The starting design is a 71-residue helical minibinder directed at putative tyrosine phosphatase 123R from Iridoviridae.

The target sequence is: MEPTKIVENLYLGNIQNGIRHSNYGFDKIINLTRFNNQYGIPTVWINIDDSESSDLYSHLQKVTTLIHDSIENGNKVLVHCQAGISRSATVVIAYIMRSKRYSLQDAFNFVKKKRSIIFPNAGFIKQLAQFERWLNSTNSYF

The starting binder sequence is: MKLSKAEKETLALSSRIMPGLADDIEKAVEEPDDESFLKAYEEILKKYGVKDKKARKAQAKRFLKYIEKNQ

This is the structural model for those sequences.
């Protein structure tokens, strides 16, 4: 499956999109798999399972800031996990909430419309609601 | 098997963004055994757009482990 363009310079995809990153001209990768693949380009590895008990929330502030800064510098960024359904979708939804000032529901709908297969696990949805509260209470939008 | 109060509350959040999901899952947990539950859950995932069969099977198994862990 091809990587999905979410907004200019931001793509959501699977592990094969990471392995074949040169085919798409990606400049930076955020890898949310258990595998620290050596892609030969700047890569941030977040070693996390797609489990309802996994802690993705503690990464969301840093990773959304990294995406924002990378795009501002003109970098084409891939955010990927194994299938591009849950872990990486969660990170991209968090970024859309922060960058577009969308509610969780609006950010989910925006990404789902572009990549219809996304289905963040229930634990990640709870953590996105927590991130929404953090954004609202601190006004930490881009 | 049976959903805990905490699991029902977590699923209510998911149902706000995917309407009907919590009701569908509550029906699936009424299945008589794990194999029947897994098949019902995969059909739910397919309904909500998860087209890849391998991904559906993996997600269903993870969710079953999640609810069994909290029994």
């Amino acid at each position: 499956m091809e990587p999905t363009k979410i907004v200019e310079n931001l793509y959501l995809g699977n592990i094969q999109n990471g392995i074949r990153h040169s085919n798409y001209g990606f400049d930076k990768i955020i890898n949310l798999t258990r595998f620290n693949n050596q892609y030969g380009i700047p890569t941030v590895w977040i070693n996390i399972d797609d489990s309802e008990s996994s802690d993705l929330y503690s990464h969301l502030q840093k990773v959304t800031t990294l995406i924002h800064d990378s795009i501002e510098n003109g970098n084409k960024v891939l955010v990927h996990c194994q299938a591009g359904i849950s872990r990486s979708a969660t990170v991209v939804i968090a970024y859309i909430m922060r960058s577009k000032r969308y509610s969780l529901q609006d950010a989910f709908n925006f990404v789902k419309k572009k990549r219809s297969i996304i289905f963040p696990n229930a634990g990640f949805i709870k953590q996105l609601a927590q991130f929404e509260r953090w954004l609202n209470s601190t006004n930490s939008y881009f | 098997m049976k959903l805990s109060k905490a699991e029902k509350e977590t699923l209510a959040l998911s149902s706000r963004i995917m309407p009907g999901l919590a009701d569908d899952i509550e029906k699936a947990v009424e299945e008589p055994d794990d194999e029947s539950f897994l098949k019902a859950y995969e059909e739910i995932l397919k309904k909500y757009g998860v087209k890849d069969k391998k991904a559906r099977k993996a997600q269903a198994k993870r969710f079953l482990k999640y609810i069994e862990k909290n029994q």

All structures here are computed, and each outcome is an assessment of the modelled interface rather than a measurement.

The binder gathers Met18, Leu21, Leu45, Tyr48 and Val50 around Phe119, a loop residue of the target. Its first helix lays Thr10, Leu13 and Ile17 across a helical surface that includes target Phe108, Ala122, Ile125 and Lys126. Its fourth helix meets an acidic loop, where Arg62 forms a salt bridge with target Asp50, and Phe63 and Tyr66 rest against target Glu52. Each mutant is made from the best design so far, called the parent, and compared with it. All edits are in the binder.

The first mutant changes Leu21 to Phe and Lys69 to Tyr. Leu21, in helix 2, touches target Phe119, while Lys69, in helix 4, has no stable contact with the target. The mutant ranks worse and is set aside. Phe21 still meets Phe119 and Tyr69 finds no partner, but binder Arg16 loses a backbone hydrogen bond to target Gln105, and binder Lys51 leaves target Ile117. The larger ring at position 21 may shift the binder, although the two edits cannot be separated.

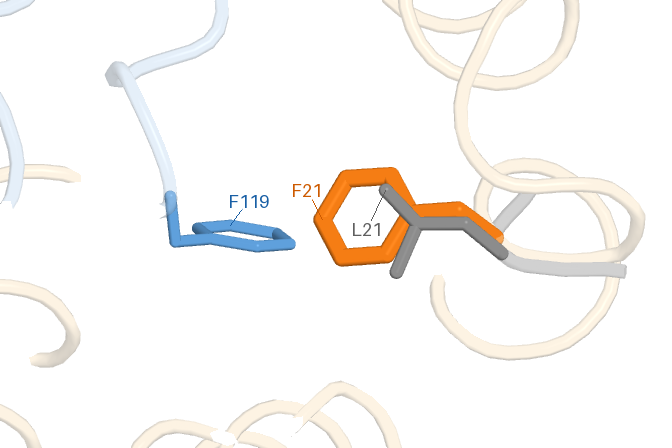
Leu21 to Phe beside target Phe119, with the old side chain in gray, the new one in orange and the target in blue. Throughout, dashed lines are the polar contacts of just the one model drawn; the text counts only contacts that most of the models share.

In helix 3, Tyr48 lies against target Phe119 and makes a backbone hydrogen bond to target Lys112. Changing Tyr48 to Phe is computed to be favorable, and this mutant becomes the parent. Both contacts persist, so they do not explain the gain. Possibly the hydroxyl is costly to shield from water, and the ring alone supplies what the site needs.

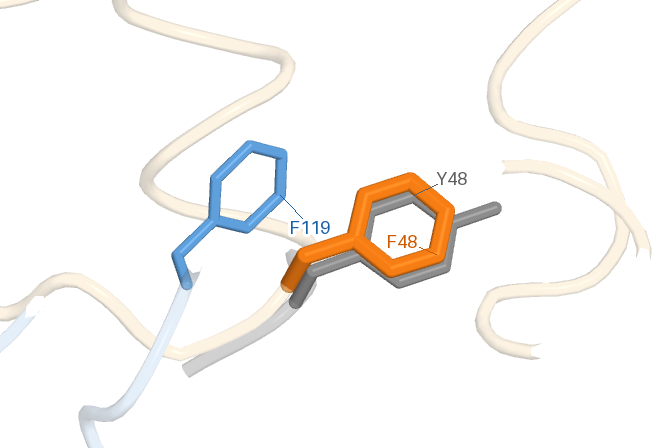
Tyr48 to Phe, shown with target Phe119.

Changing Arg62 to Asp reverses a charge in helix 4, where the arginine holds target Asp50 through packing, a salt bridge and a hydrogen bond to its backbone. The mutant is predicted to bind more weakly, so Arg62 stays. Asp62 touches target Ser51 and hydrogen bonds to the backbone of target Glu52. These contacts probably cannot repay the loss of the salt bridge and the placement of a carboxylate beside an acidic loop.

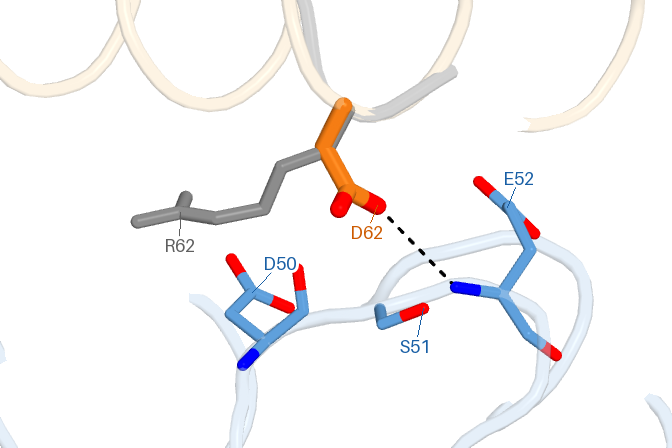
Arg62 to Asp beside target Asp50, Ser51 and Glu52.

The edit Leu21 to Glu puts a charge in place of a hydrocarbon side chain that contacts target Phe119. It ranks far worse and is dropped. The binder can no longer be placed reliably on the target, so no new contacts can be assigned. A likely cause is the cost of burying a carboxylate in a hydrophobic cluster.

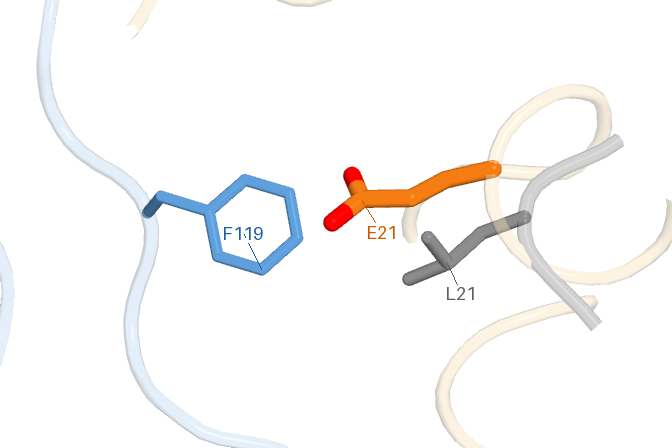
Leu21 to Glu near target Phe119, with the mutant overlaid on the parent's pose.

The next mutant combines Ile17 to Trp with Met18 to Leu. In the parent, Ile17 meets target Leu104, Phe108 and Ile125, and Met18, in the adjoining loop, spans target Phe108 and Phe119. The pair is computed to be strongly unfavorable, and neither edit is kept. No dependable binding arrangement emerges. Tryptophan may be too bulky, or branched leucine may fit poorly where flexible methionine lies.

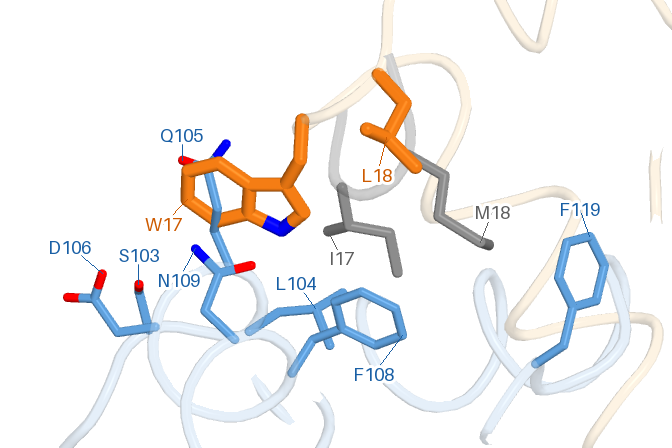
Ile17 to Trp and Met18 to Leu, overlaid on the parent's pose, among target residues including Leu104, Gln105, Phe108 and Phe119.

Another pair is Val50 to Ile and Gln59 to Leu. Val50 reaches target Phe119 from a loop, while Gln59, in helix 4, only grazes target Asp50, Ile85, Ser86 and Phe119. This mutant is predicted to bind much more weakly and is discarded. Its position on the target is uncertain. Crowding by the larger isoleucine is one possibility, but the loss of the glutamine amide could also matter.

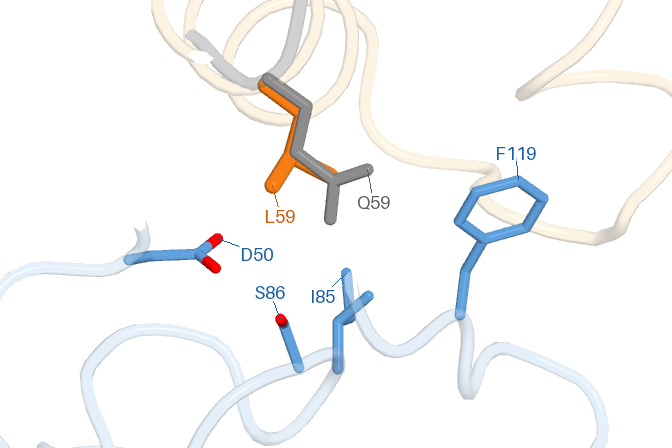
Gln59 to Leu, overlaid on the parent's pose, with target Asp50, Ile85, Ser86 and Phe119.

Thr10 to Gln is tried together with Met18 to Val. Thr10 rests on target Ala122 and Lys126, and Met18 on target Phe108 and Phe119. The result ranks far worse, leaving the parent in place. The modelled complex is too uncertain to show contacts. Valine may be too short to span the aromatic rings. Both mutants that replace Met18 fare badly, which suggests that it matters, though neither isolates it.

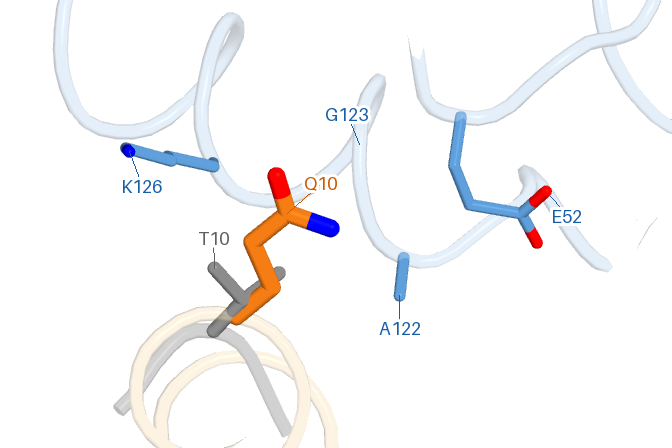
Thr10 to Gln with target Glu52, Ala122, Gly123 and Lys126.

Gly49, in the loop after helix 3, makes only glancing contact with target Ser116 and Ile117. Changing Gly49 to Ala is computed to be unfavorable, and glycine is retained. Alanine does settle against Ser116, so lost contact is not the explanation. The loop may need a backbone conformation that glycine adopts more easily.

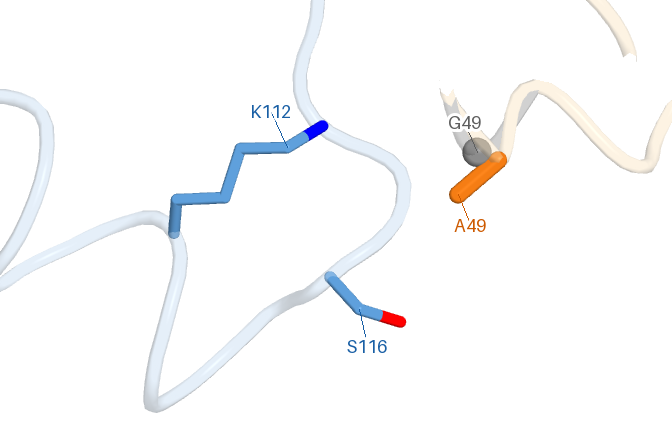
Gly49 to Ala near target Lys112 and Ser116.

The next edits are Phe48 to Tyr, restoring the original residue at the contact with target Lys112 and Phe119, and Gln59 to Leu, at the fringe of target Asp50, Ile85, Ser86 and Phe119. The mutant is predicted to bind more weakly and is not kept. Tyr48 makes the same contacts as phenylalanine, while Leu59 merely brushes Asp50 and Ile85. The earlier preference for Phe48 could account for the result, leaving the effect of leucine unclear.

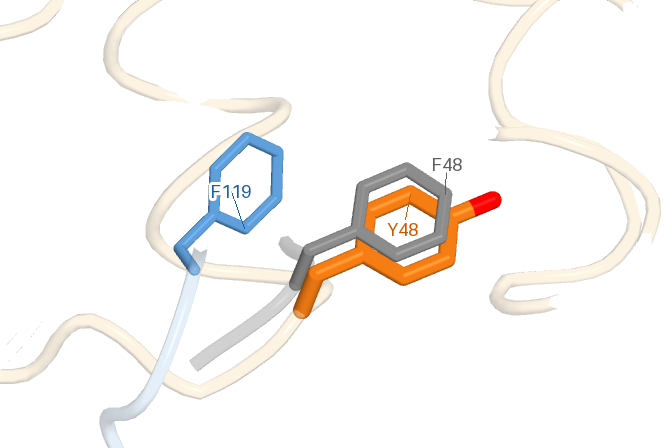
Phe48 to Tyr beside target Phe119.

Thr10 to Met lengthens the helix 1 side chain that touches target Ala122 and Lys126. This mutant ranks better and becomes the parent. Met10 has only Ala122 as a steady partner in this model, so the gain does not come with additional partners. A flexible, nonpolar side chain may simply cover the small alanine better than threonine does, and methionine is also generally better suited to a helix.

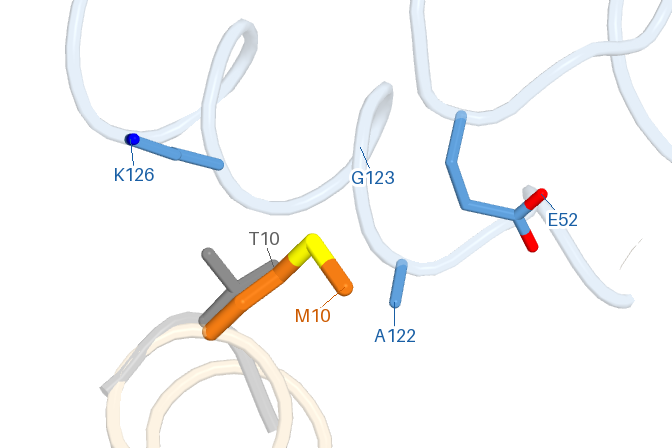
Thr10 to Met among target Glu52, Ala122, Gly123 and Lys126.

Leu13 to Ile is paired with Gln59 to Met. In the current parent, Leu13 lies on target Lys126, and Gln59 hydrogen bonds to the backbone of target Phe119. The mutant is predicted to bind more tightly, and both edits are carried forward. Ile13 reaches target Ile125 as well as Lys126, while Met59 trades the hydrogen bond for packing against target Ile85 and Phe119. Both extend nonpolar contact, so either or both may be responsible.

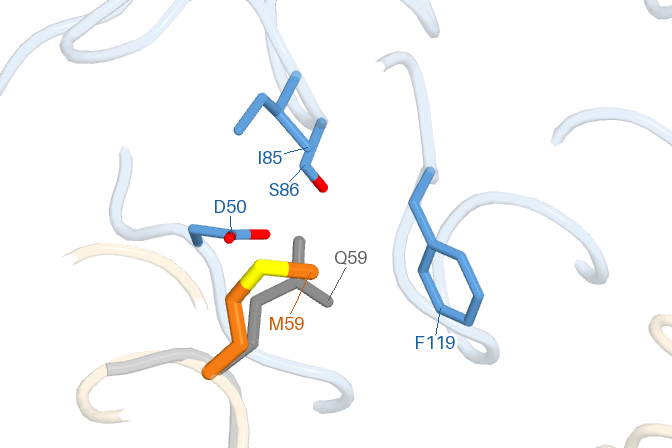
Gln59 to Met with target Asp50, Ile85, Ser86 and Phe119.

The following mutant carries Leu38 to Ile and Tyr66 to His. Leu38, in helix 3, has no persistent target contact, whereas Tyr66 leans on target Glu52. Together the edits are computed to be unfavorable, and both are dropped. Ile38 remains without a partner and His66 still meets Glu52, so the contacts offer little explanation. The smaller ring may cover less surface, or isoleucine may disturb the binder's own packing.

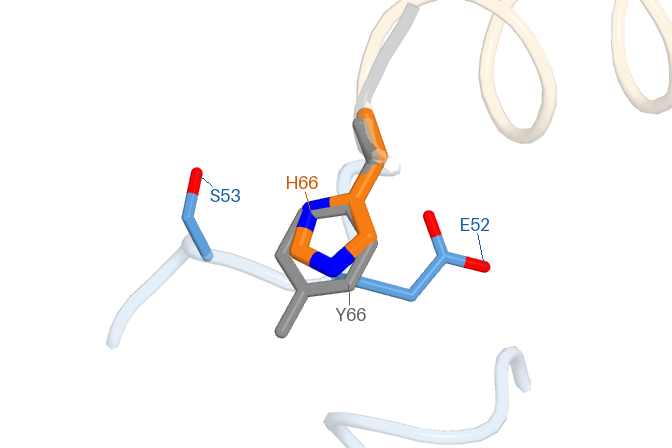
Tyr66 to His beside target Glu52 and Ser53.

Glu7 to Val and Ile17 to Leu both fall in helix 1. Glu7 makes no lasting contact, and Ile17 now touches target Gln105, Phe108 and Ile125. The combination ranks better and is adopted as the parent. Leu17 keeps those partners and adds target Leu104, while Val7 stays out of contact. A better fit of leucine to this patch is plausible, but an indirect effect of removing the charge at position 7 cannot be excluded.

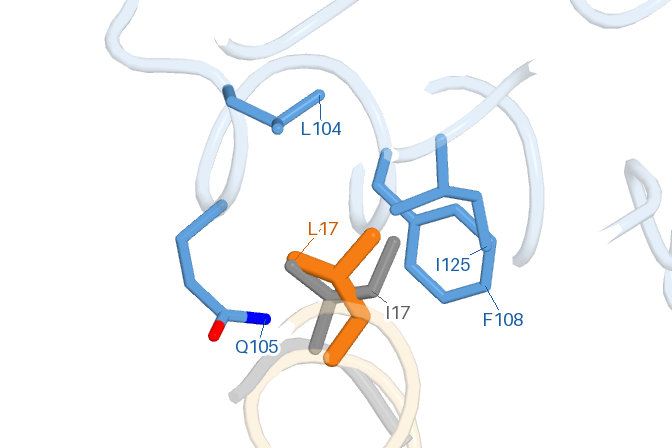
Ile17 to Leu among target Leu104, Gln105, Phe108 and Ile125.

In this parent, Met10 covers target Ala122, Gly123 and Lys126. With the edit Met10 to Ile, the binder is predicted to bind more weakly, so methionine stays. Ile10 keeps Ala122 and Lys126 but misses Gly123. Elsewhere, binder Val50 gains contact with target Ile85, and binder Arg62 loses a salt bridge to target Glu52. Isoleucine, like threonine, branches close to the backbone, which suggests that shape matters here as well as hydrophobicity.

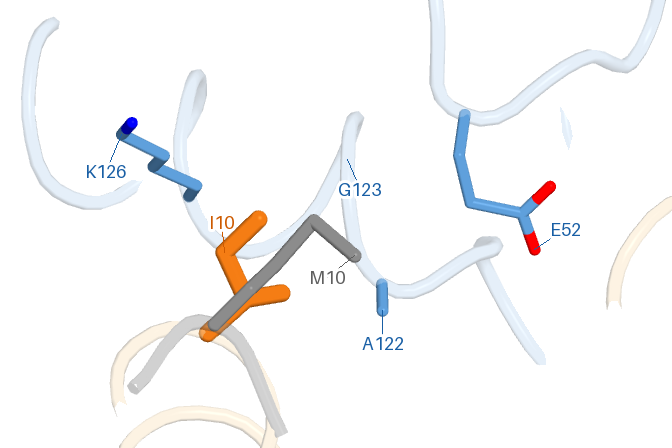
Met10 to Ile with target Glu52, Ala122, Gly123 and Lys126.

Leu45 to Phe enlarges a helix 3 residue that sits against target Phe119. The edit is computed to be highly unfavorable and is rejected. Phe45 still meets Phe119, and contacts even appear elsewhere: binder Leu17 makes a backbone hydrogen bond to target Gln105, and binder Phe63 and Tyr66 touch target Glu52 and Ser53, respectively. However, binder Leu21 loses Phe119. The ring probably disrupts the central cluster more than the outlying contacts can compensate.

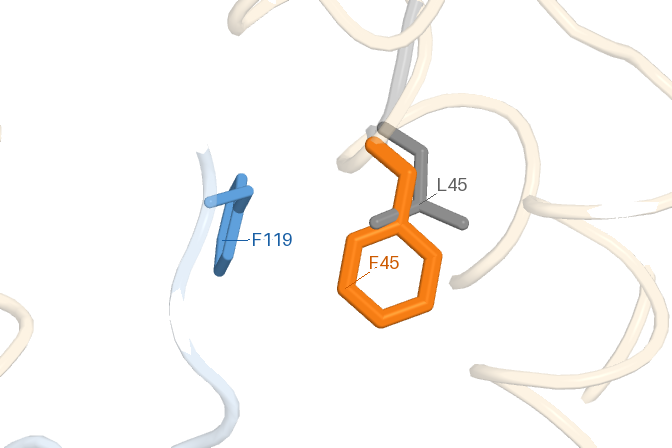
Leu45 to Phe next to target Phe119.

Ser14, in helix 1, lies just within reach of target Ala122 and Ile125. Changing Ser14 to His gives a mutant that ranks worse, and serine remains. His14 contacts target Phe119, Asn121, Ala122 and Ile125 and hydrogen bonds to the backbone of target Pro120, while binder Met10 loses target Gly123. Fitting a bulky, polar ring into this space may cost more than its contacts return.

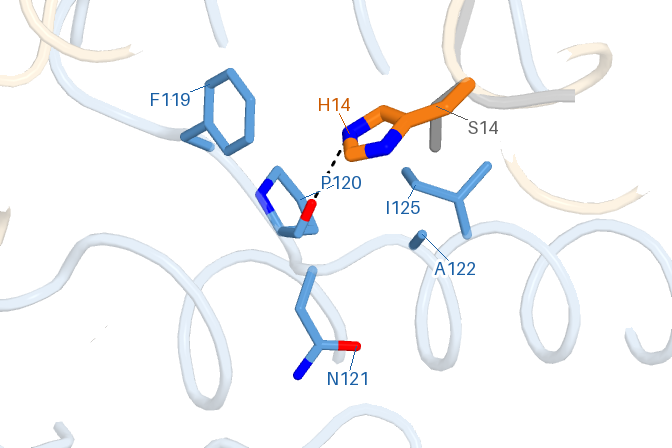
Ser14 to His among target Phe119, Pro120, Asn121, Ala122 and Ile125.

Arg16 to His is combined with Val50 to Tyr. In the parent, Arg16 only skims target Gln105 from helix 1, and Val50 touches target Phe119. The mutant is predicted to bind far more weakly and is not adopted. His16 remains marginal, and Tyr50 reaches target Ile85 as well as Phe119. Meanwhile, binder Lys51 loses target Ile117, binder Met59 loses Ile85, and the salt bridge from binder Arg62 to target Glu52 breaks. Tyrosine may be displacing its neighbors, although its effect is not isolated.

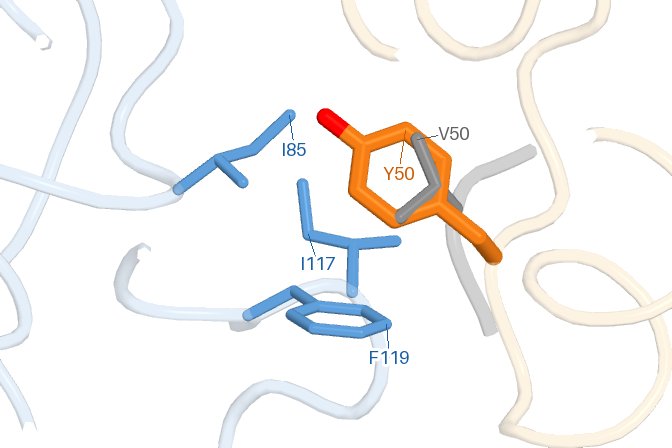
Val50 to Tyr with target Ile85, Ile117 and Phe119.

The best design overall carries Glu7 to Val, Thr10 to Met, Leu13 to Ile, Ile17 to Leu, Tyr48 to Phe and Gln59 to Met. It ranks far better than the starting design, and its interface is predicted with confidence.

Its sequence is: MKLSKAVKEMLAISSRLMPGLADDIEKAVEEPDDESFLKAYEEILKKFGVKDKKARKAMAKRFLKYIEKNQ

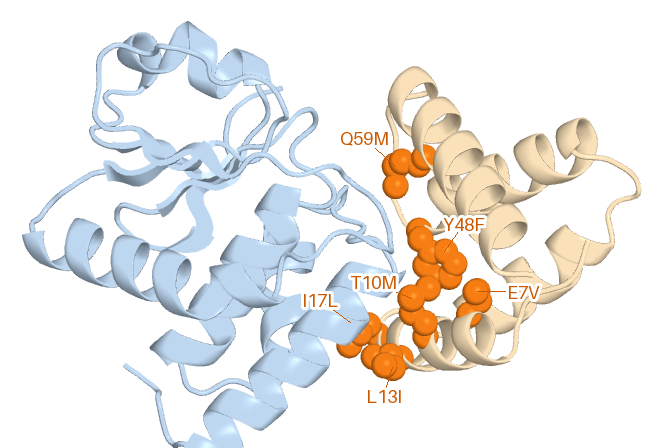
The whole final complex, with the target in pale blue, the binder in pale orange and side chains that differ from the start as orange spheres.

Against this target, the predictions favor a closely fitted hydrophobic enclosure for target Phe119, built from binder Met18, Leu21, Leu45, Phe48, Val50 and Met59. Leucine is preferred to phenylalanine at position 45, and phenylalanine to tyrosine at 48. Along binder helix 1, they favor a long, unbranched nonpolar side chain at position 10 over target Ala122, and aliphatic residues at 13 and 17 around target Ile125. The support for Ile13, Leu17 and Met59 comes only from paired edits. At the acidic loop, they favor a positive side chain, with binder Arg62 pairing with target Asp50 and Glu52.

The predictions argue against a negative charge at binder position 21 or 62, and against enlarging Gly49 to alanine or Ser14 to histidine. Less directly, they discourage replacing Met18 or putting aromatic rings at positions 17, 21 and 50. Added bulk often makes new contacts in these models, but it tends to be unfavorable when neighboring residues lose theirs.